# Minibinder replacements against a Sphingomonadales beta flower protein

An arginine in a proline-rich loop stood out on the target, a 4-fold beta flower domain-containing protein from Sphingomonadales. The starting design, an 84-residue minibinder, met it through charge pairing, backbone hydrogen bonding and aromatic packing, and more arginines lay around it. All structures and binding outcomes described here came from computation, not experiment.

Target sequence: MYVYSTGGEPVGYVFETTIYDLDGTPLGRIVGCRVHRFDGTYVGEWFRDMVVRRPQARPRLIPAAEPPPPRPPVSASYNLRAVVDYGYPDCFGLLREGAYGQAAE

Starting binder sequence: GKIYITAKLTKKFKKFARRELKRIYKKQGGDKEKLEDNSGEIMDQTIEDFAKENGIDYDPDNNEQFNQYDPVFHAVKEAFLRSV

Structure prediction before any mutation:
């Protein structure tokens, strides 16, 4: 299942509640309606296969989890979807930023 | 960590949460998407209402306490949504 940007482009995918970059790098996890980094910090809301900021959302801190191993890259060339503007800012980039800090820490 | 919710309280909370999800679902005309969209707010209110009814001193800013309800609520919600 793809993760989409608010612009309708595939930016990642979900496997067993883990969000991956298209290159197969594990980025974070879906817990209920929230998206967290593996260190447990809050990123945003899981909404209509997107990672977004919603005004009513309450950020949470959950226990850290071990990232799963990387998976094979996934192509996104032909998987655009129709755009609906819900007015929620796209937060997927915050997952990607957090991911490339993990190995150094 | 400190245990805030016992096995007996967990069983009571599951029943309470399912009842609240059913009530809200029916009140909103049986809209699964709306229930899912508002599930975080529904969860927050459900925990607070349960705590009040059972005389539990619940602090919504205590993550350790919250984290003992969070997975239980989402399991109940997922089961409820499959059942309707």
């Amino acid at each position: 299942m793809y993760v989409y940007s608010t612009g309708g482009e595939p930016v990642g995918y979900v496997f067993e509640t883990t969000i991956y970059d298209l290159d197969g790098t594990p980025l974070g996890r879906i817990v209920g309606c929230r998206v967290h980094r593996f260190d447990g910090t809050y990123v945003g809301e899981w909404f209509r296969d997107m990672v977004v900021r919603r005004p009513q959302a309450r950020p949470r801190l959950i226990p850290a989890a071990e990232p799963p191993p990387p998976r094979p890259p996934v192509s996104a060339s032909y998987n655009l979807r129709a755009v609906v503007d819900y007015g929620y800012p796209d937060c997927f980039g915050l997952l990607r930023e957090g991911a490339y800090g993990q190995a150094a820490e | 960590g400190k245990i805030y919710i016992t096995a007996k309280l967990t069983k009571k909370f599951k029943k309470f949460a399912r009842r609240e999800l059913k009530r809200i679902y029916k009140k909103q005309g049986g809209d699964k998407e709306k229930l899912e969209d508002n599930s975080g707010e529904i969860m927050d209110q459900t925990i607070e209402d349960f705590a009040k009814e059972n005389g539990i001193d619940y602090d919504p800013d205590n993550n350790e306490q919250f984290n003992q309800y969070d997975p239980v609520f989402h399991a109940v919600k997922e089961a409820f949504l499959r059942s309707v």

That arginine was target Arg60, contacted by binder Asp44, Pro60 and Phe66. On the binder's second helix, Glu33 and Asp37 formed salt bridges with target Arg48, and Glu41 rested against target Gln56. On its third helix, Asn63 and Asn67 met target Leu61, Asp70 paired with target Arg34, and His74 lay against target Gly32. Each candidate was built from and compared with the working design, meaning the best design up to that point.

## Glutamine in place of both Tyr58 and Phe66

This pair of replacements was predicted to be very harmful. Binder Phe66 had packed against target Arg34 and Arg60, while Tyr58, in the binder's loop, had only grazed Arg60. The candidate could not be placed on the target with confidence. An aromatic ring offers arginine a broad, flat surface that glutamine may have failed to supply, but this candidate did not separate the two changes.

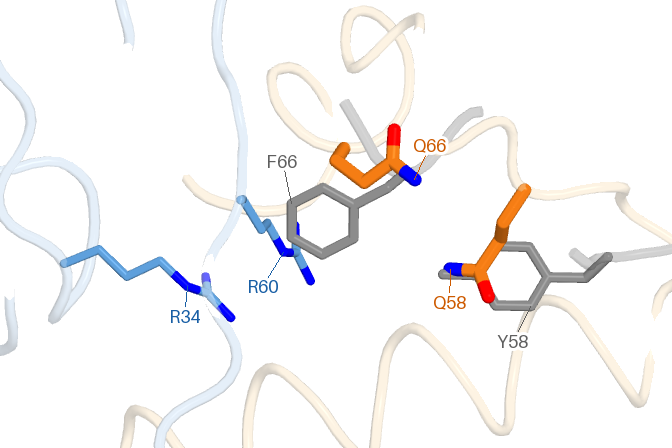
Glutamine in place of binder Tyr58 and Phe66, with old side chains in gray, new ones in orange, and target Arg34 and Arg60 in blue. In every panel, a dashed line is a polar contact in that particular model; only those that persist from model to model count as bonds in the text.

## Glutamate in place of Pro60

Glutamate at this loop position was expected to hurt badly. Binder Pro60 had made a backbone hydrogen bond to target Arg60, and the candidate had no reliable bound arrangement. The contacts did not explain why, since glutamate can offer the same backbone carbonyl.

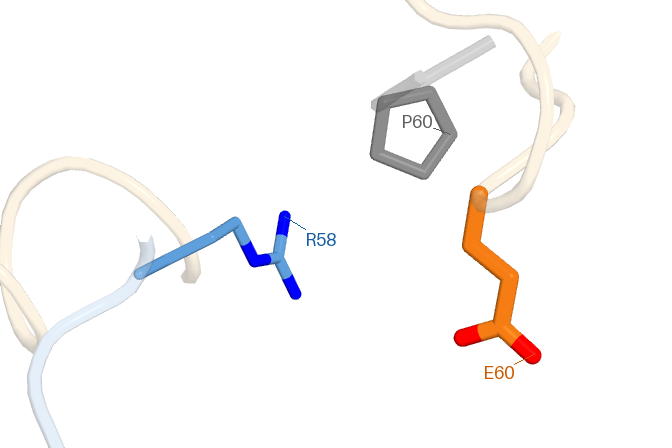
Glutamate in place of binder Pro60, laid onto the earlier design's pose beside target Arg58.

## Glutamate in place of Asp44

Lengthening this acid on the second helix was predicted to be harmless, though no gain. Binder Glu44 formed a salt bridge with target Arg60 just as aspartate had, suggesting that either length could deliver the charge. The working design kept Asp44.

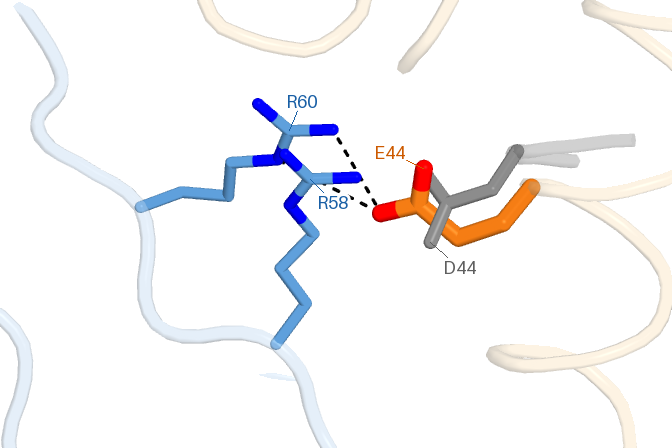
Glutamate in place of binder Asp44, with target Arg58 and Arg60.

## Arginine in place of Pro60 and leucine in place of Phe66

Together these replacements were expected to hurt a great deal. No dependable complex emerged to show the fate of binder Pro60's backbone bond or Phe66's packing. The new arginine may have been repelled by target Arg58 and Arg60, and leucine lacked the flat face that had met target Arg34 and Arg60. Either could have been responsible.

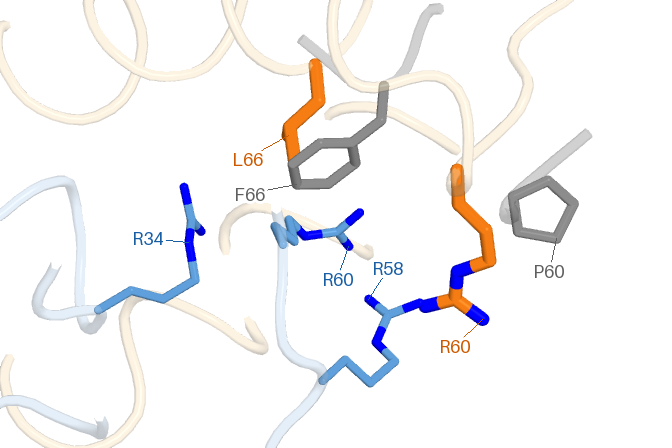
Arginine in place of binder Pro60 and leucine in place of Phe66, with target Arg34, Arg58 and Arg60.

## Asparagine in place of Gly40

This replacement on the second helix was predicted to make little difference. Binder Gly40 had scarcely reached target Cys33, whereas asparagine packed against target Cys33 and Arg34 and hydrogen-bonded to target Glu45. The cost of removing water from the amide may have offset the added contacts. Glycine stayed.

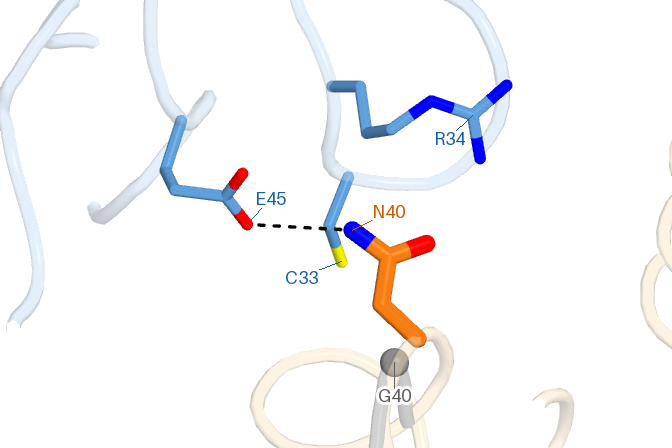
Asparagine in place of binder Gly40, with target Cys33, Arg34 and Glu45.

## Aspartate in place of Asn63

Aspartate at this position on the third helix was expected to help. Binder Asn63 had rested against target Leu61. Asp63 packed against target Arg60, formed a salt bridge with it and hydrogen-bonded to the backbone of Leu61. Elsewhere, binder His74 gained contact with target Cys33, and binder Asp44 lost its bridge to Arg60.

Aspartate has nearly the shape of asparagine, so the benefit probably came from adding a negative charge beside the arginine without adding bulk. This candidate became the working design.

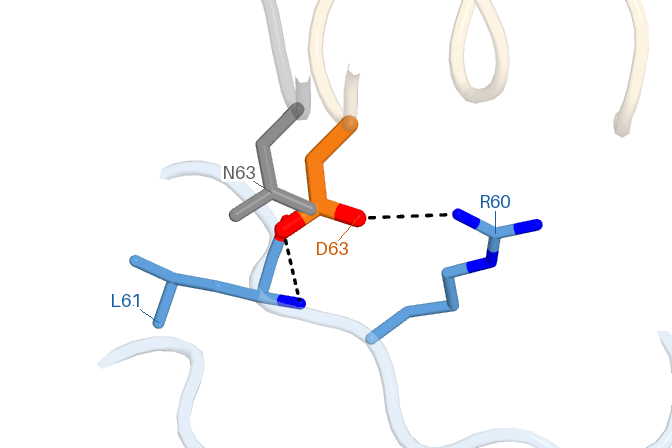
Aspartate in place of binder Asn63, with target Arg60 and Leu61.

## Glutamine in place of Glu48 and tyrosine in place of Asp63

The combination was predicted to be severely harmful, and it left the binder without a credible position on the target. Binder Glu48, on the second helix, had made no consistent target contact, while Asp63 had engaged target Arg60 and Leu61. That made the bulky, uncharged tyrosine the likelier cause, although both replacements removed negative charge.

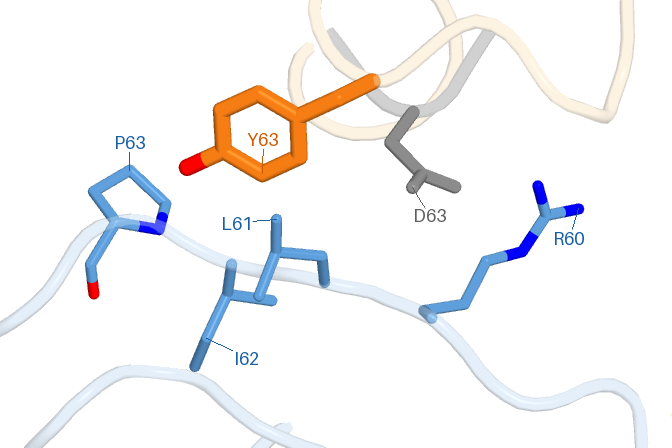
Tyrosine in place of binder Asp63, laid onto the earlier design's pose with target Arg60, Leu61, Ile62 and Pro63.

## Serine in place of Glu41 and tyrosine in place of Phe66

These two replacements were expected to hurt sharply. Binder Glu41 had lain against target Gln56, and Phe66 against target Arg34 and Arg60, but the candidate's placement was too uncertain to assign new contacts. Serine may have been too short, or tyrosine's hydroxyl may have fitted poorly beside the arginines. Neither change was tested alone.

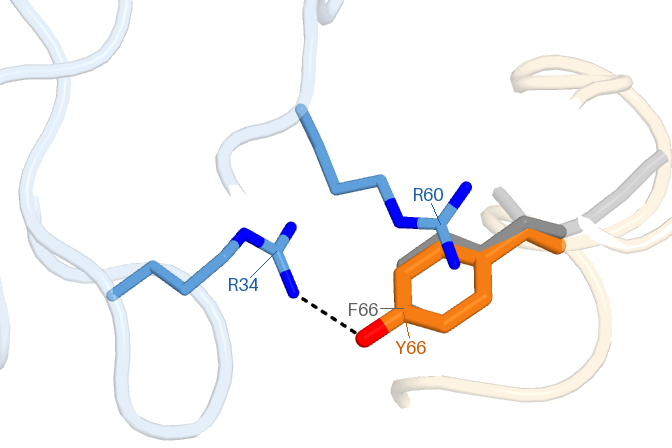
Tyrosine in place of binder Phe66, with target Arg34 and Arg60.

## Asparagine in place of Asp37 and aspartate in place of Asn67

Although it preserved net charge, this exchange was predicted to be very harmful. Binder Asp37 had packed against target Phe47, paired with Arg48 and made a backbone hydrogen bond to Arg54. Binder Asn67 had hydrogen-bonded to the backbone of target Leu61. No trustworthy complex remained, suggesting that the location of acids and amides mattered beyond their total charge.

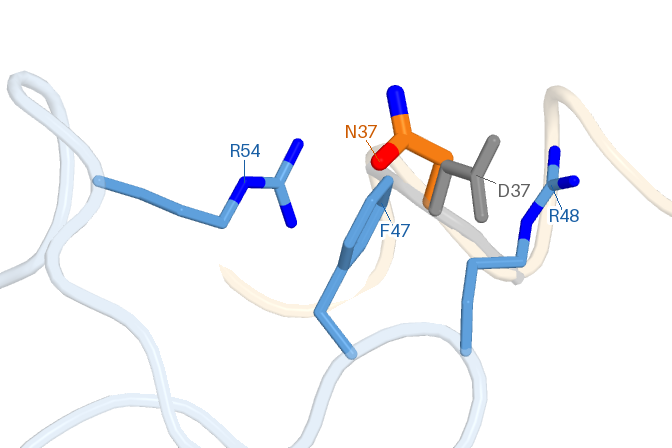
Asparagine in place of binder Asp37, laid onto the earlier design's pose with target Phe47, Arg48 and Arg54.

## Valine in place of Asn67

Valine here was expected to hurt greatly, and no clear binding mode was found. Its side chain could not reproduce the hydrogen bond from binder Asn67 to the backbone of target Leu61. The position may have needed a hydrogen-bond donor, which the aspartate tried earlier also lacked. Valine's branched shape may additionally have suited the helix poorly.

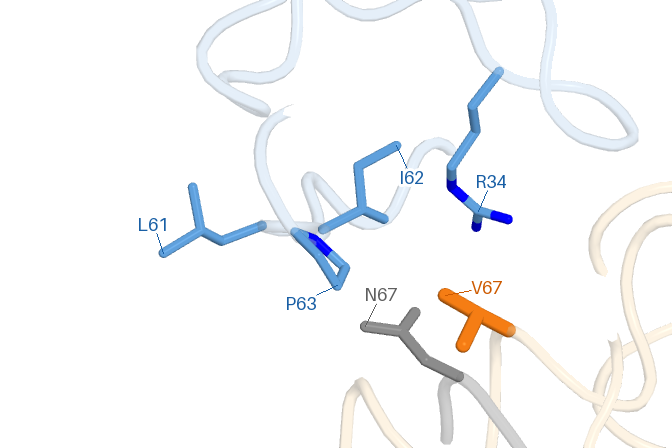
Valine in place of binder Asn67, with target Arg34, Leu61, Ile62 and Pro63.

## Glutamine in place of Tyr58

Made alone, this loop replacement was predicted to be highly harmful. Binder Tyr58 had only brushed target Arg60, and glutamine made no lasting target contact. Binder Asp61 lost its salt bridge to target Arg58, and binder Phe66 lost its packing against target Arg34. New packing of binder Asp44 against Arg58 and a hydrogen bond from binder Asn67 to Arg34 did not compensate. Tyrosine may therefore have supported the loop's shape, positioning other residues for contact.

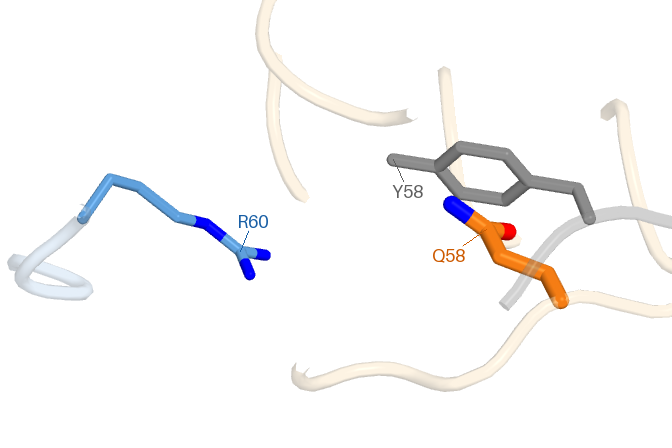
Glutamine in place of binder Tyr58, with target Arg60.

## Asparagine in place of Asp37

By itself, this replacement was expected to hurt severely. Binder Asp37 had contacted target Phe47, Arg48 and Arg54, whereas the candidate could not be reliably positioned. Asparagine kept the size and backbone of aspartate, so losing the charge that paired with Arg48 was the most plausible cause. This change could have been enough to account for the earlier result with aspartate in place of Asn67.

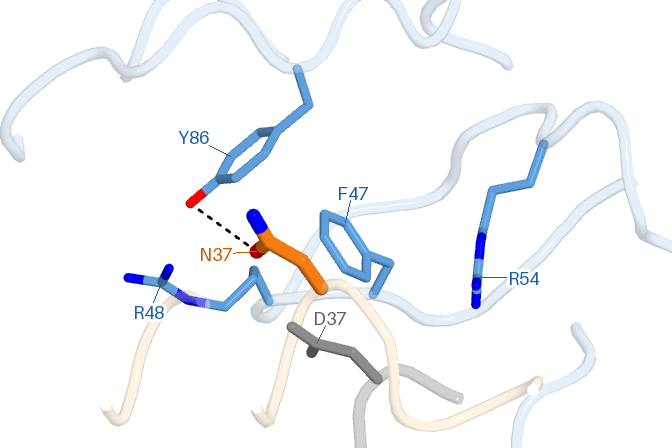
Asparagine in place of binder Asp37, with target Phe47, Arg48, Arg54 and Tyr86.

## Glutamate in place of Met43

An acid at this position on the second helix was predicted to be helpful. Like methionine, binder Glu43 made only marginal contact with target Arg34, while binder Glu41 gained a salt bridge with target Arg54. The local contacts did not explain the gain, though extra negative charge may have suited the arginine-rich surface. Glu43 joined Asp63 in the working design.

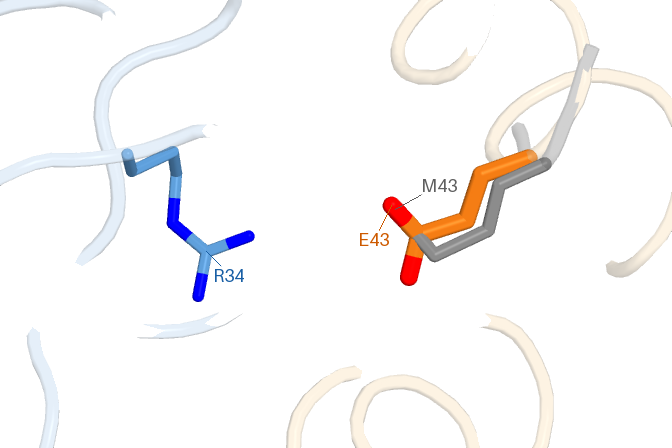
Glutamate in place of binder Met43, with target Arg34.

## Glutamate in place of Pro60 and lysine in place of Ala79

This pair was expected to help. Binder Glu60 kept the backbone hydrogen bond to target Arg60, added one to target Arg58 and packed against that residue. Binder position 79, on the third helix, had no stable target contact before or after, and binder Asp70 lost its salt bridge with target Arg34.

Glu60 alone had been predicted to be very harmful in the starting design, so its effect apparently depended on context. Asp63, Glu43 or Lys79 could have made the difference, and neither new replacement could be credited separately. Both entered the working design.

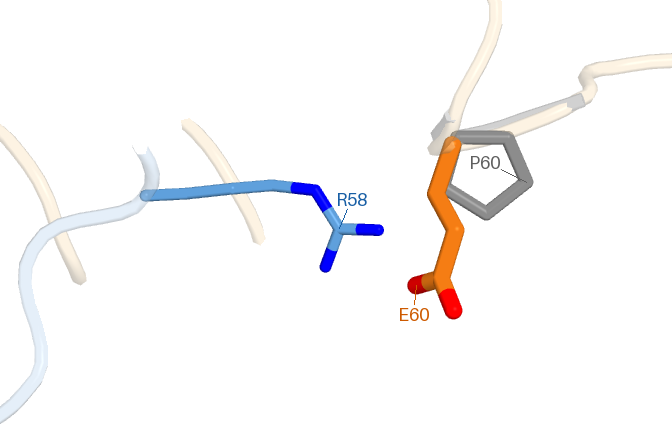
Glutamate in place of binder Pro60, with target Arg58.

## Isoleucine in place of Glu60 and asparagine in place of Phe66

These replacements were predicted to be harmful. Binder Ile60 still packed against target Arg58 but lost the backbone hydrogen bonds, and Asn66 met target Arg60 but no longer Arg34. Binder Asp63 also lost its packing and salt bridge with Arg60 and its hydrogen bond to target Leu61.

Binder Glu43 gained a bridge to target Arg60, and binder Glu33 and Asp44 gained packing against target Arg48 and Arg58, respectively. These contacts apparently could not make up for the disturbed fit along the target's loop, and the candidate was set aside.

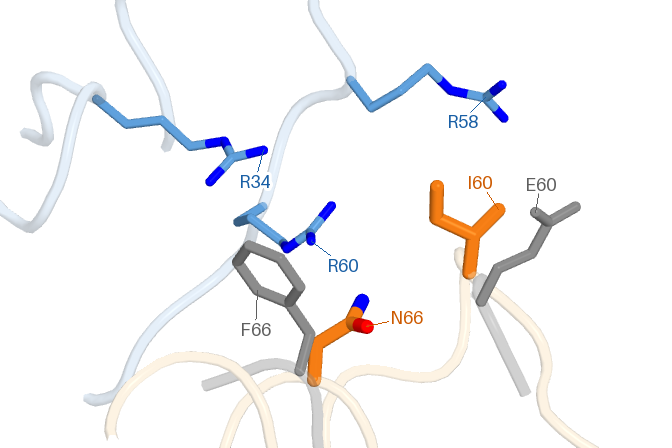
Isoleucine in place of binder Glu60 and asparagine in place of Phe66, with target Arg34, Arg58 and Arg60.

## Glutamine in place of Asp61 and tryptophan in place of Asp63

Replacing both acids was expected to hurt badly. Asp61, in the binder's loop, had paired with target Arg58, and binder Asp63 had engaged target Arg60 and Leu61. No convincing complex was obtained. Lost charge or tryptophan's bulk could have been responsible, in line with the earlier candidate carrying tyrosine at position 63, though neither large residue was tested alone.

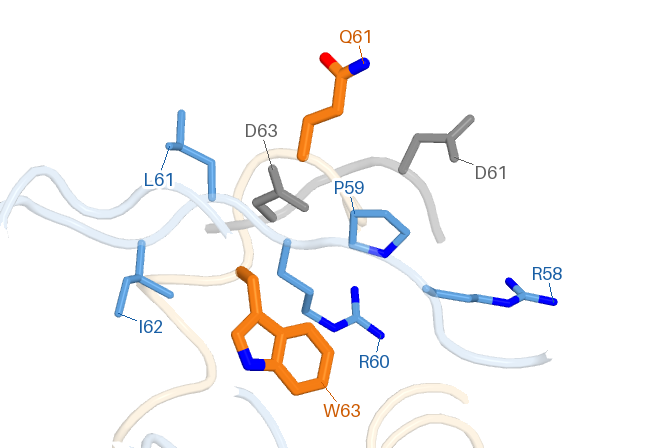
Glutamine in place of binder Asp61 and tryptophan in place of Asp63, with target Arg58, Pro59, Arg60, Leu61 and Ile62.

## The design with Glu43, Glu60, Asp63 and Lys79

The best design overall carried glutamate in place of both Met43 and Pro60, aspartate in place of Asn63, and lysine in place of Ala79. Together they were predicted to be very helpful relative to the start, and the interface was modelled with confidence. In this final model, binder Glu43 formed a salt bridge with target Arg34.

Final binder sequence: GKIYITAKLTKKFKKFARRELKRIYKKQGGDKEKLEDNSGEIEDQTIEDFAKENGIDYDEDNDEQFNQYDPVFHAVKEKFLRSV

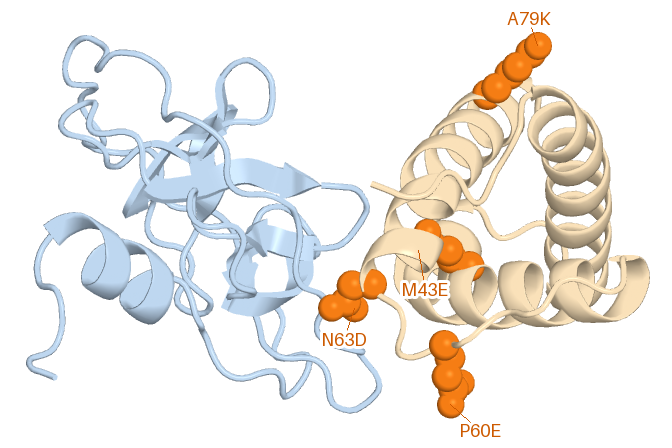
The whole final complex, with the target in pale blue, the binder in pale orange and side chains that differ from the start as orange spheres.

## What the predictions favored against this target

The predictions favored acids placed to meet the target's arginines: binder Glu33 and Asp37 at Arg48, Glu41 at Arg54, Glu43 at Arg34, Asp61 at Arg58, and Asp63 at Arg60. The evidence was clearest at binder positions 37 and 63, where aspartate outperformed asparagine. Hydrogen bonds along the target's loop came from binder Asp63, the amide of Asn67 and the backbone of Glu60, although that glutamate was favored only alongside the other retained replacements.

The models also favored keeping binder Tyr58, despite its slight contact, and probably Phe66, which was only ever replaced together with another residue. They argued against neutralizing Asp37 or putting valine at position 67 and, less directly, against bulky rings at position 63 or a positive charge at binder position 60.